Designing a minibinder for bacterial acylphosphatase

The target is a bacterial acylphosphatase: MARICLHAYVGGRVQGVGFRQSTRDEAERLGLDGWVRNLEDGRVEVLWEGEEEQVKALQRWLERGPRRARVAGVEVEALPLQGIAGFIVRR

Starting binder: DRRFRYDLTIKPSRPDGDETVYVPTVVVTEFRPGRPPVEVLNSMARAADYAEALRLGRGWLARARARVAERLQ

Here is the predicted structure of the unmutated complex.
């Protein structure tokens, strides 16, 4: 089974709407490792890794986010595995 | 020898069921000899109209070419 890592910037109305907490909750449900943080420019940055099917599931979830969010766009790049254990909200 | 494919698609969507938005998606796929293809970049957005979606998608294609060049170094 292939393990992969993706990195994304999420734009739109995505801060102050529970996006980071919901992303962590969804990543944990999917068994993914990584982190999520707010950026000063108003975007959310996410890095996640794990089994390919589950990684792609979180990617699809990020395109909508939690109910209060209005995702305007998601830019995703593939990266080498980072070896992160657990999923955290970062500063 | 490495090869890259650049794909832009624009699809209508009704995320809230009311207003149609246009969803440009740009995917860059790397083909490596003897290895499975990899999507190295994947960007999407929601735009109010088709012209905006096309402008966003074209801009991403230009940036994707630059980003791929960086990855080759």
């Amino acid at each position: 089974m292939a393990r992969i890592c993706l990195h994304a910037y999420v734009g739109g109305r995505v801060q102050g709407v529970g996006f980071r907490q919901s992303t962590r909750d969804e990543a944990e449900r999917l068994g993914l490792d990584g982190w999520v943080r707010n950026l000063e420019d108003g975007r959310v940055e996410v890095l996640w890794e794990g089994e390919e099917e589950q990684v792609k599931a979180l990617q699809r979830w990020l395109e909508r986010g939690p109910r209060r969010a209005r995702v305007a766009g998601v830019e995703v790049e593939a990266l080498p595995l980072q070896g992160i254990a657990g999923f955290i909200v970062r500063r | 020898d490495r090869r890259f494919r650049y794909d832009l698609t624009i699809k209508p969507s009704r995320p809230d069921g009311d207003e149609t938005v246009y969803v440009p998606t740009v995917v860059v796929t790397e083909f490596r000899p003897g290895r499975p293809p990899v999507e190295v970049l994947n960007s999407m957005a929601r735009a109010a109209d088709y012209a905006e979606a096309l402008r966003l998608g074209r801009g991403w294609l230009a940036r994707a070419r630059a980003r791929v060049a960086e990855r080759l170094q």

Nothing here comes from a binding experiment; every structure and every outcome is a computed prediction.

Round 1. Q: What does R46Y do in the binder loop that follows strand 3?
A: Predicted affinity decreases sharply. In the starting design, R46 hydrogen-bonds to the backbone of target E63 and V71 and pairs its own backbone with target A72, though it lies near the like charge of target R64. The tyrosine variant cannot be placed reliably on the target, so its contacts are unknown. The starting design remains the current lead.

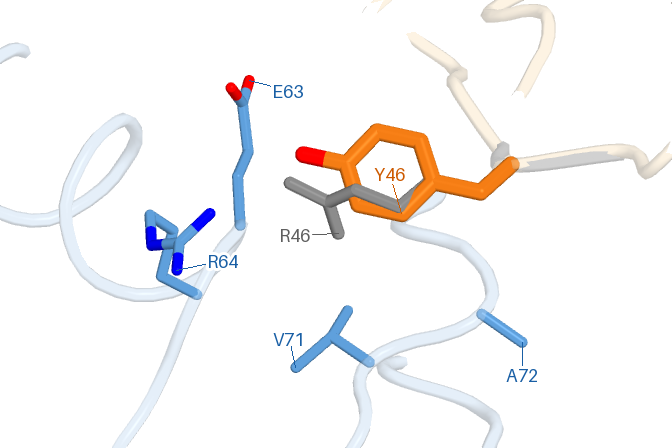
R46Y overlaid on the earlier pose, with the old side chain in gray, the new one in orange, and target E63, R64, V71 and A72 in blue. Dashes in these pictures mark polar contacts in a single prediction; the text counts only contacts that most of the models share.

Round 2. Q: What if R46Y is paired with R71Y in the binder's helix?
A: This variant is predicted to bind much more weakly and has no dependable pose. Besides altering the loop, it removes the charge with which binder R71 forms a salt bridge to target E77. Neither swap is kept.

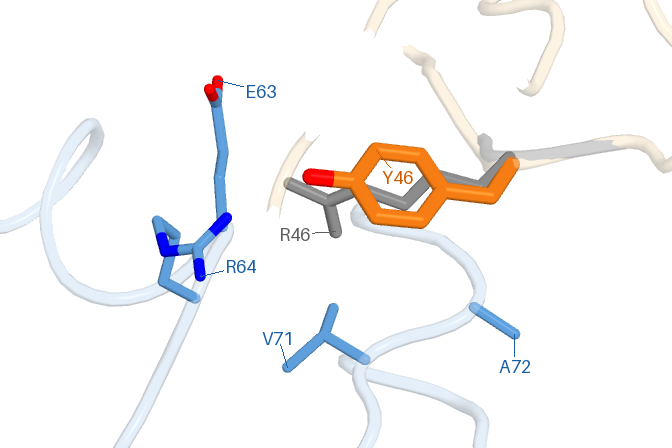
R46Y overlaid on the earlier pose, beside target E63, R64, V71 and A72.

Round 3. Q: How does S43F in binder strand 3 fare?
A: It is predicted to boost binding greatly. Serine and phenylalanine both rest against target E75, where the strands of the two proteins run side by side. The ring probably covers far more of the glutamate's nonpolar stem than a small serine can. The S43F variant becomes the current lead.

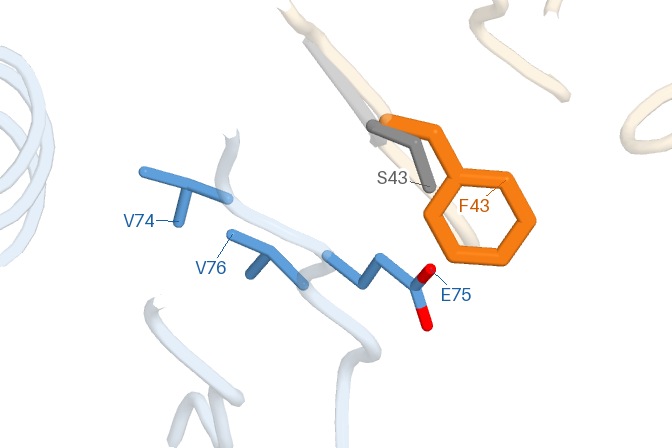
S43F with target V74, E75 and V76.

Round 4. Q: What happens with M44I, at the next position on that strand?
A: It underperforms the current lead in silico. Binder M44 lies against target E63, G73 and V74. Isoleucine keeps the backbone hydrogen bond with V74 and still touches E63 and V74, but loses G73, perhaps because its shorter, branched side chain follows the surface less well. M44 stays.

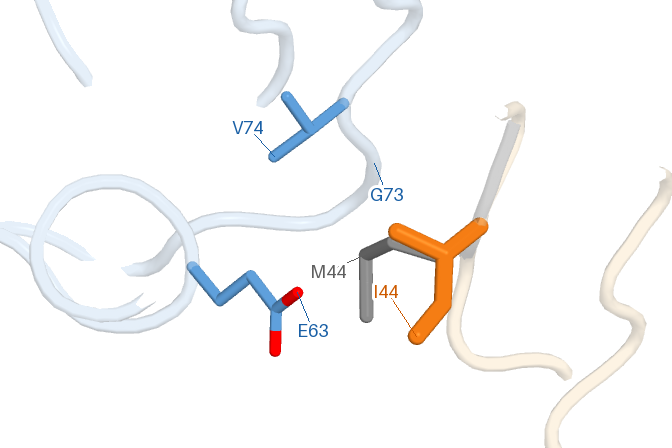
M44I with target E63, G73 and V74.

Round 5. Q: And what about M44H?
A: Predicted affinity is about the same. Histidine keeps the backbone bond and packing with target V74, loses target G73, and hydrogen-bonds to target E63. Elsewhere, binder W60 gains a hydrogen bond to target E75 and binder R67 settles against target E77, while binder R46 loses its bond to the E63 backbone. Gains and losses seem to cancel, and the swap is not kept.

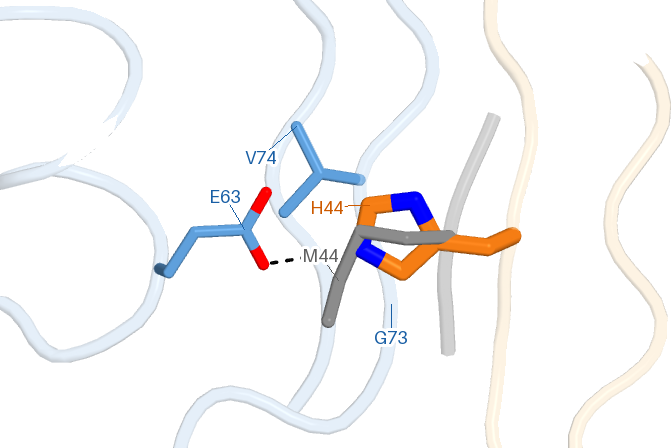
M44H with target E63, G73 and V74.

Round 6. Q: What comes of combining F43Y in the binder's strand with R63L in its helix?
A: The pair is predicted to destabilize the complex severely, leaving no reliable pose. Both original residues engage target E75, F43 by packing and R63 by a salt bridge. Leucine cannot form that bridge, and tyrosine adds a polar hydroxyl to the ring; either could be responsible. Both swaps are dropped.

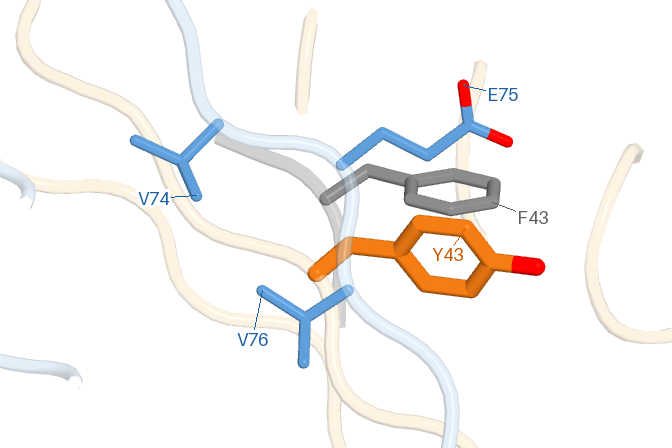
F43Y with target V74, E75 and V76.

Round 7. Q: How does the binder respond to M44N together with R63Y?
A: It is predicted to bind far more weakly, and its placement is uncertain. Short, polar asparagine probably cannot match methionine's packing against target E63, G73 and V74, while tyrosine lacks the charge to pair with target E75. The two effects cannot be separated, and the current lead stands.

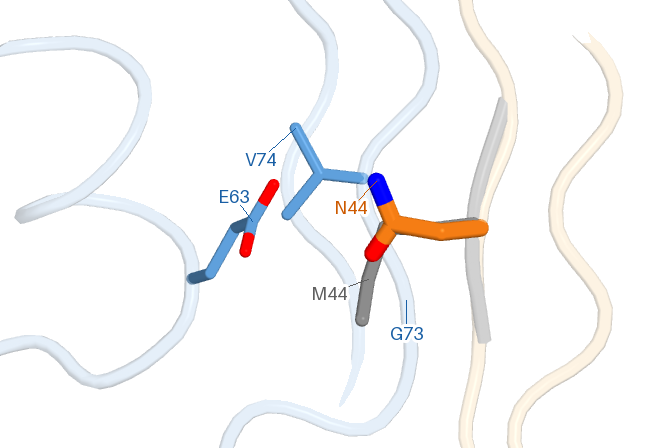
M44N overlaid on the earlier pose, beside target E63, G73 and V74.

Round 8. Q: What is the effect of V40I in binder strand 3 plus R46Y in the loop?
A: Predicted affinity increases. I40 keeps valine's backbone pairing with target A78. Y46 keeps the hydrogen bonds to the backbone of target E63 and A72, and trades the one to target V71 for packing against V71 and A72. Target R64 also gains a hydrogen bond to the backbone of binder P15 and a salt bridge with binder D16. Since R46Y fares poorly in rounds 1 and 2, tyrosine seems to need support from F43, I40 or both, and neither new swap can take the credit alone. Both join S43F in the current lead.

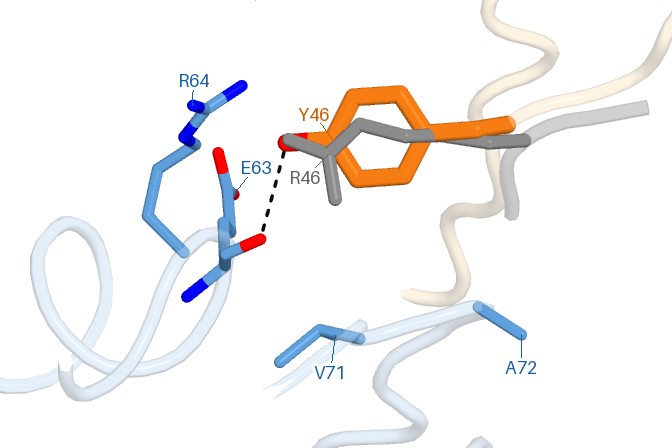
R46Y with target E63, R64, V71 and A72.

Round 9. Q: What if binder strand 3 takes two more aromatic rings, through L41W and M44F?
A: They are predicted to diminish binding greatly, with no trustworthy pose. In the current lead, L41 rests against target E77 and M44 against target E63, G73 and V74. One or both rigid rings may be too bulky to let the strands pair closely. Neither is adopted.

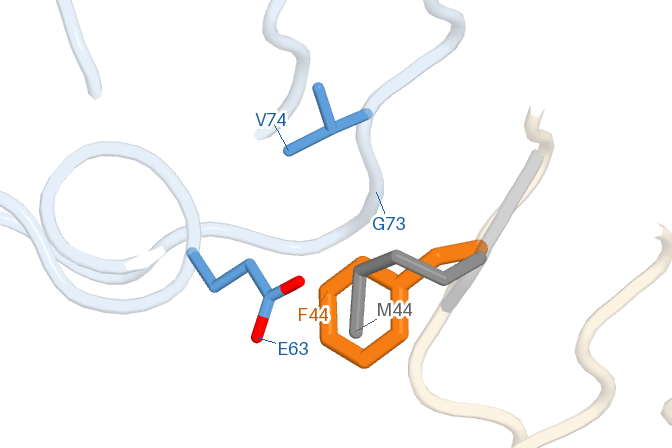
M44F with target E63, G73 and V74.

Round 10. Q: How do P15Y in a binder loop and R67E in the helix play out?
A: The variant underperforms badly in silico and finds no clear position on the target. R67E replaces a salt bridge to target E77 with a like charge, which probably repels it. P15Y may also loosen the loop whose backbone hydrogen-bonds to target R64, though neither effect is isolated. The current lead is unchanged.

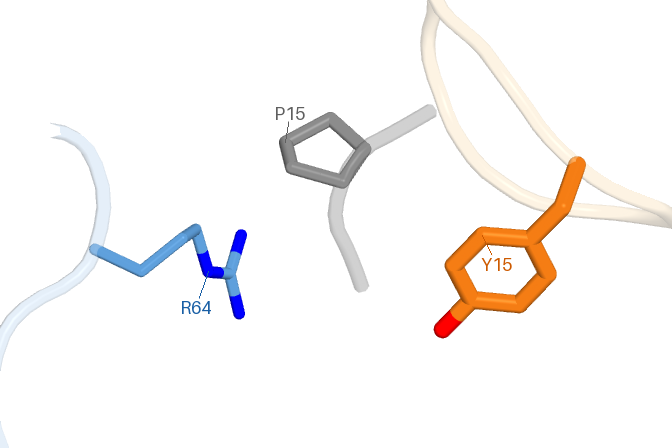
P15Y overlaid on the earlier pose, beside target R64.

Round 11. Q: What do I40W and M44R do in binder strand 3?
A: Predicted affinity decreases steeply. Both positions keep their backbone bonds, to target A78 and V74 respectively, and R44 forms a salt bridge with target E63. However, methionine's packing against target G73 and V74 disappears, as do the bond from binder Y46 to the E63 backbone and the bridge from binder R71 to target E77. The larger side chains may disturb their neighbors more than one new charge pair can repay. Both are discarded.

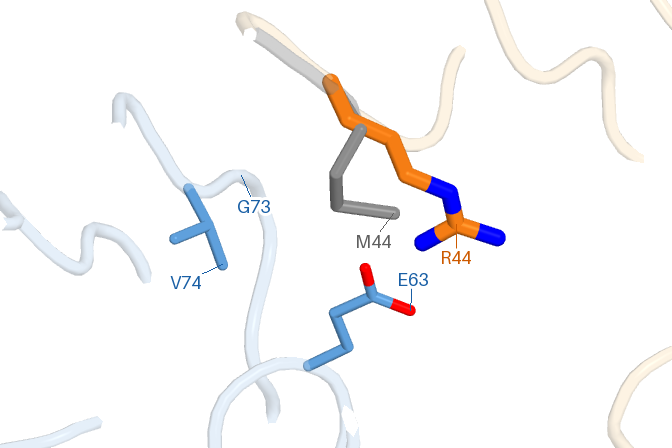
M44R with target E63, G73 and V74.

Round 12. Q: What follows from L54E in the binder's helix?
A: The variant is predicted to bind about as tightly as the current lead. Neither leucine nor glutamate makes a lasting contact with the target here, which likely explains why the new charge matters so little. L54 is retained.

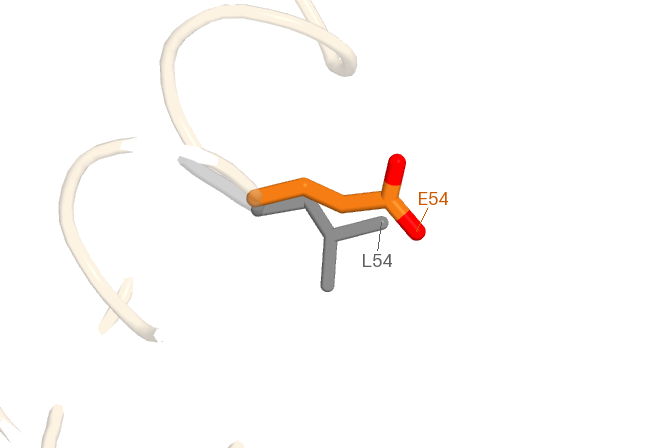
L54E, with no target residue near enough to draw.

Round 13. Q: How does A45V in binder strand 3 turn out?
A: It is predicted to destabilize the complex greatly. Alanine only grazes target A72 and G73, and the valine variant has no reliable pose, so the contacts do not explain the loss. There may be too little room for a branched side chain. A45 stays.

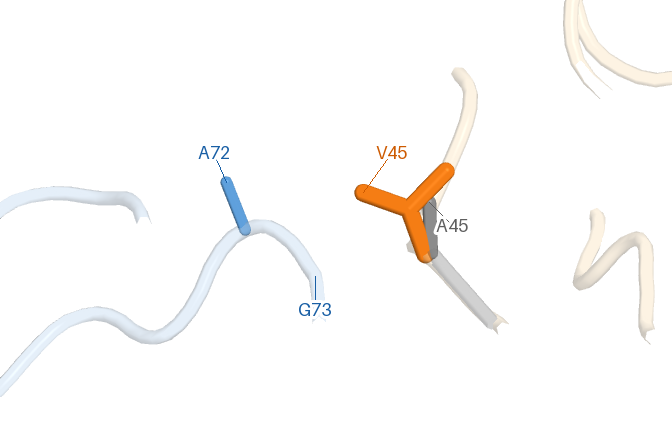
A45V overlaid on the earlier pose, beside target A72 and G73.

Round 14. Q: What does R32A do in a binder loop?
A: Predicted affinity is essentially unchanged. This position has no persistent contact with the target before or after, so its charge appears dispensable at the interface. The swap is not carried forward.

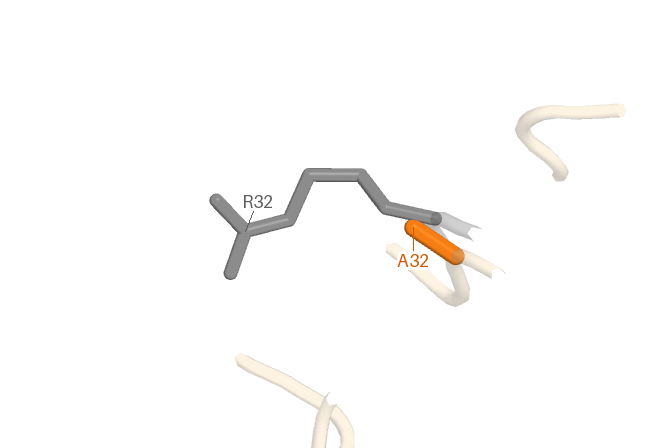
R32A, with no target residue near enough to draw.

Round 15. Q: What happens when binder strand 3 takes L41F?
A: The variant is predicted to bind more weakly. Phenylalanine lies against target E77 just as leucine does, so the contacts offer no clear cause. A flat ring may simply fit this spot less well, and L41 is kept.

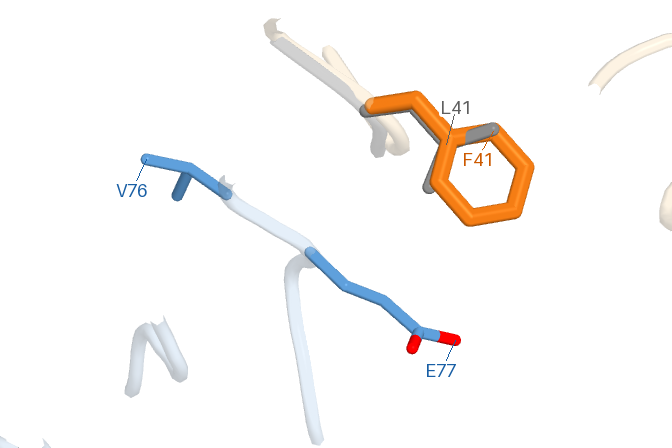
L41F with target V76 and E77.

Round 16. Q: And L41M, combined with R71V in the binder's helix?
A: Together they are predicted to diminish binding severely, and the pose is unresolved. In the current lead, R71 forms a salt bridge with target E77 and hydrogen-bonds to the backbone of target A78; a valine side chain can do neither. Methionine may also alter leucine's packing against E77, so the cause is not isolated. Neither swap is kept.

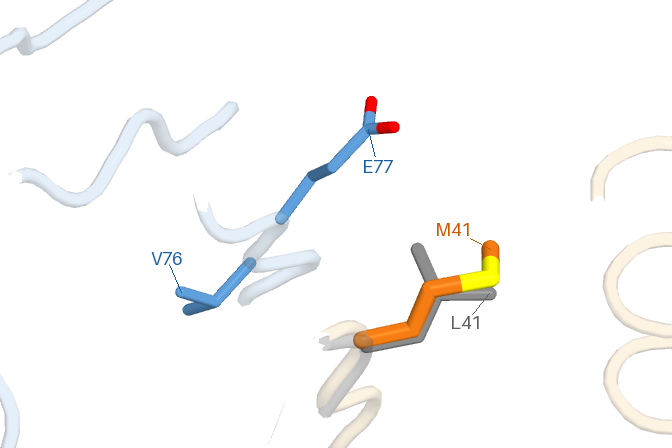
L41M overlaid on the earlier pose, beside target V76 and E77.

Round 17. Q: How does F43K in binder strand 3 compare?
A: It underperforms the current lead by a wide margin in silico. Lysine still touches target E75 and adds a salt bridge to it, but the bridges from binder R63 to target E75 and from binder R71 to target E77 are lost. Lysine may compete with R63 for the same glutamate while offering less packing surface than the ring. F43 remains.

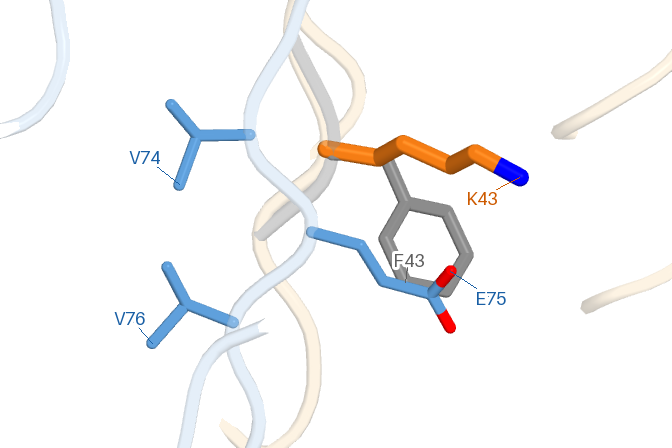
F43K with target V74, E75 and V76.

Round 18. Q: What results from A45S in the binder's strand with R71K in its helix?
A: Predicted affinity decreases greatly, and no dependable pose emerges. Serine puts a hydroxyl where alanine brushes target A72 and G73. Lysine keeps the positive charge but may be unable to engage both target E77 and the A78 backbone as arginine does. Either swap could be the cause, and both are left out.

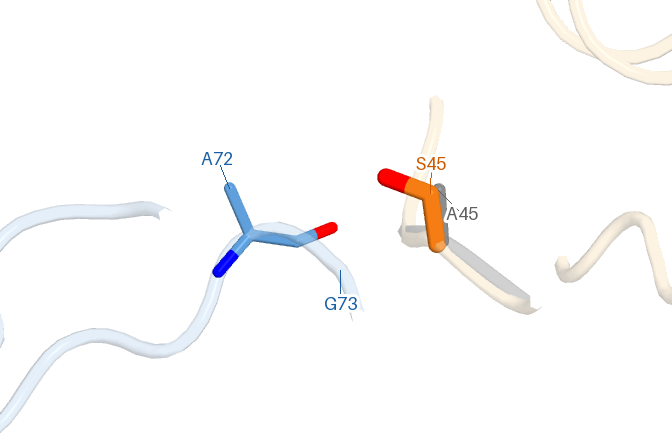
A45S overlaid on the earlier pose, beside target A72 and G73.

The best design overall comes from round 8. It carries V40I, S43F and R46Y, has a confidently modelled interface, and is predicted to bind far more tightly than the start.

Final binder: DRRFRYDLTIKPSRPDGDETVYVPTVVVTEFRPGRPPVEILNFMAYAADYAEALRLGRGWLARARARVAERLQ

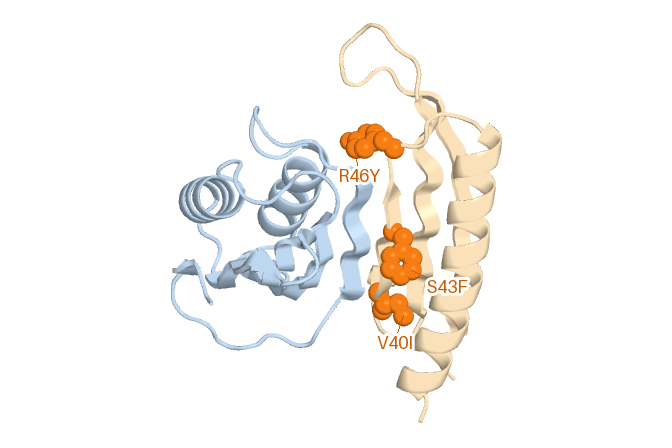
The whole final complex, with the target in pale blue, the binder in pale orange, and side chains that differ from the start as orange spheres.

For this target, the predictions favor a binder that pairs with its exposed strand, through backbone hydrogen bonds from binder positions 40, 42, 44 and 46 to target A78, V76, V74 and A72. Along the binder strand they favor leucine at 41, phenylalanine at 43 against target E75, methionine at 44 (histidine does about as well), and a small alanine at 45. Tyrosine at 46 is favored only in the company of I40 and F43.

Complementary charges surround this core in the model: binder R63 meets target E75, binder R67 and R71 meet target E77, and binder D16 meets target R64 and R70, with the backbone of binder P15 also holding R64. Every variant that replaces one of those three binder arginines fares much worse, although each also carries a second swap. The predictions argue against aromatic rings at binder position 41, isoleucine at 44, valine at 45, and new positive charges on the strand that come at the cost of existing packing or salt bridges.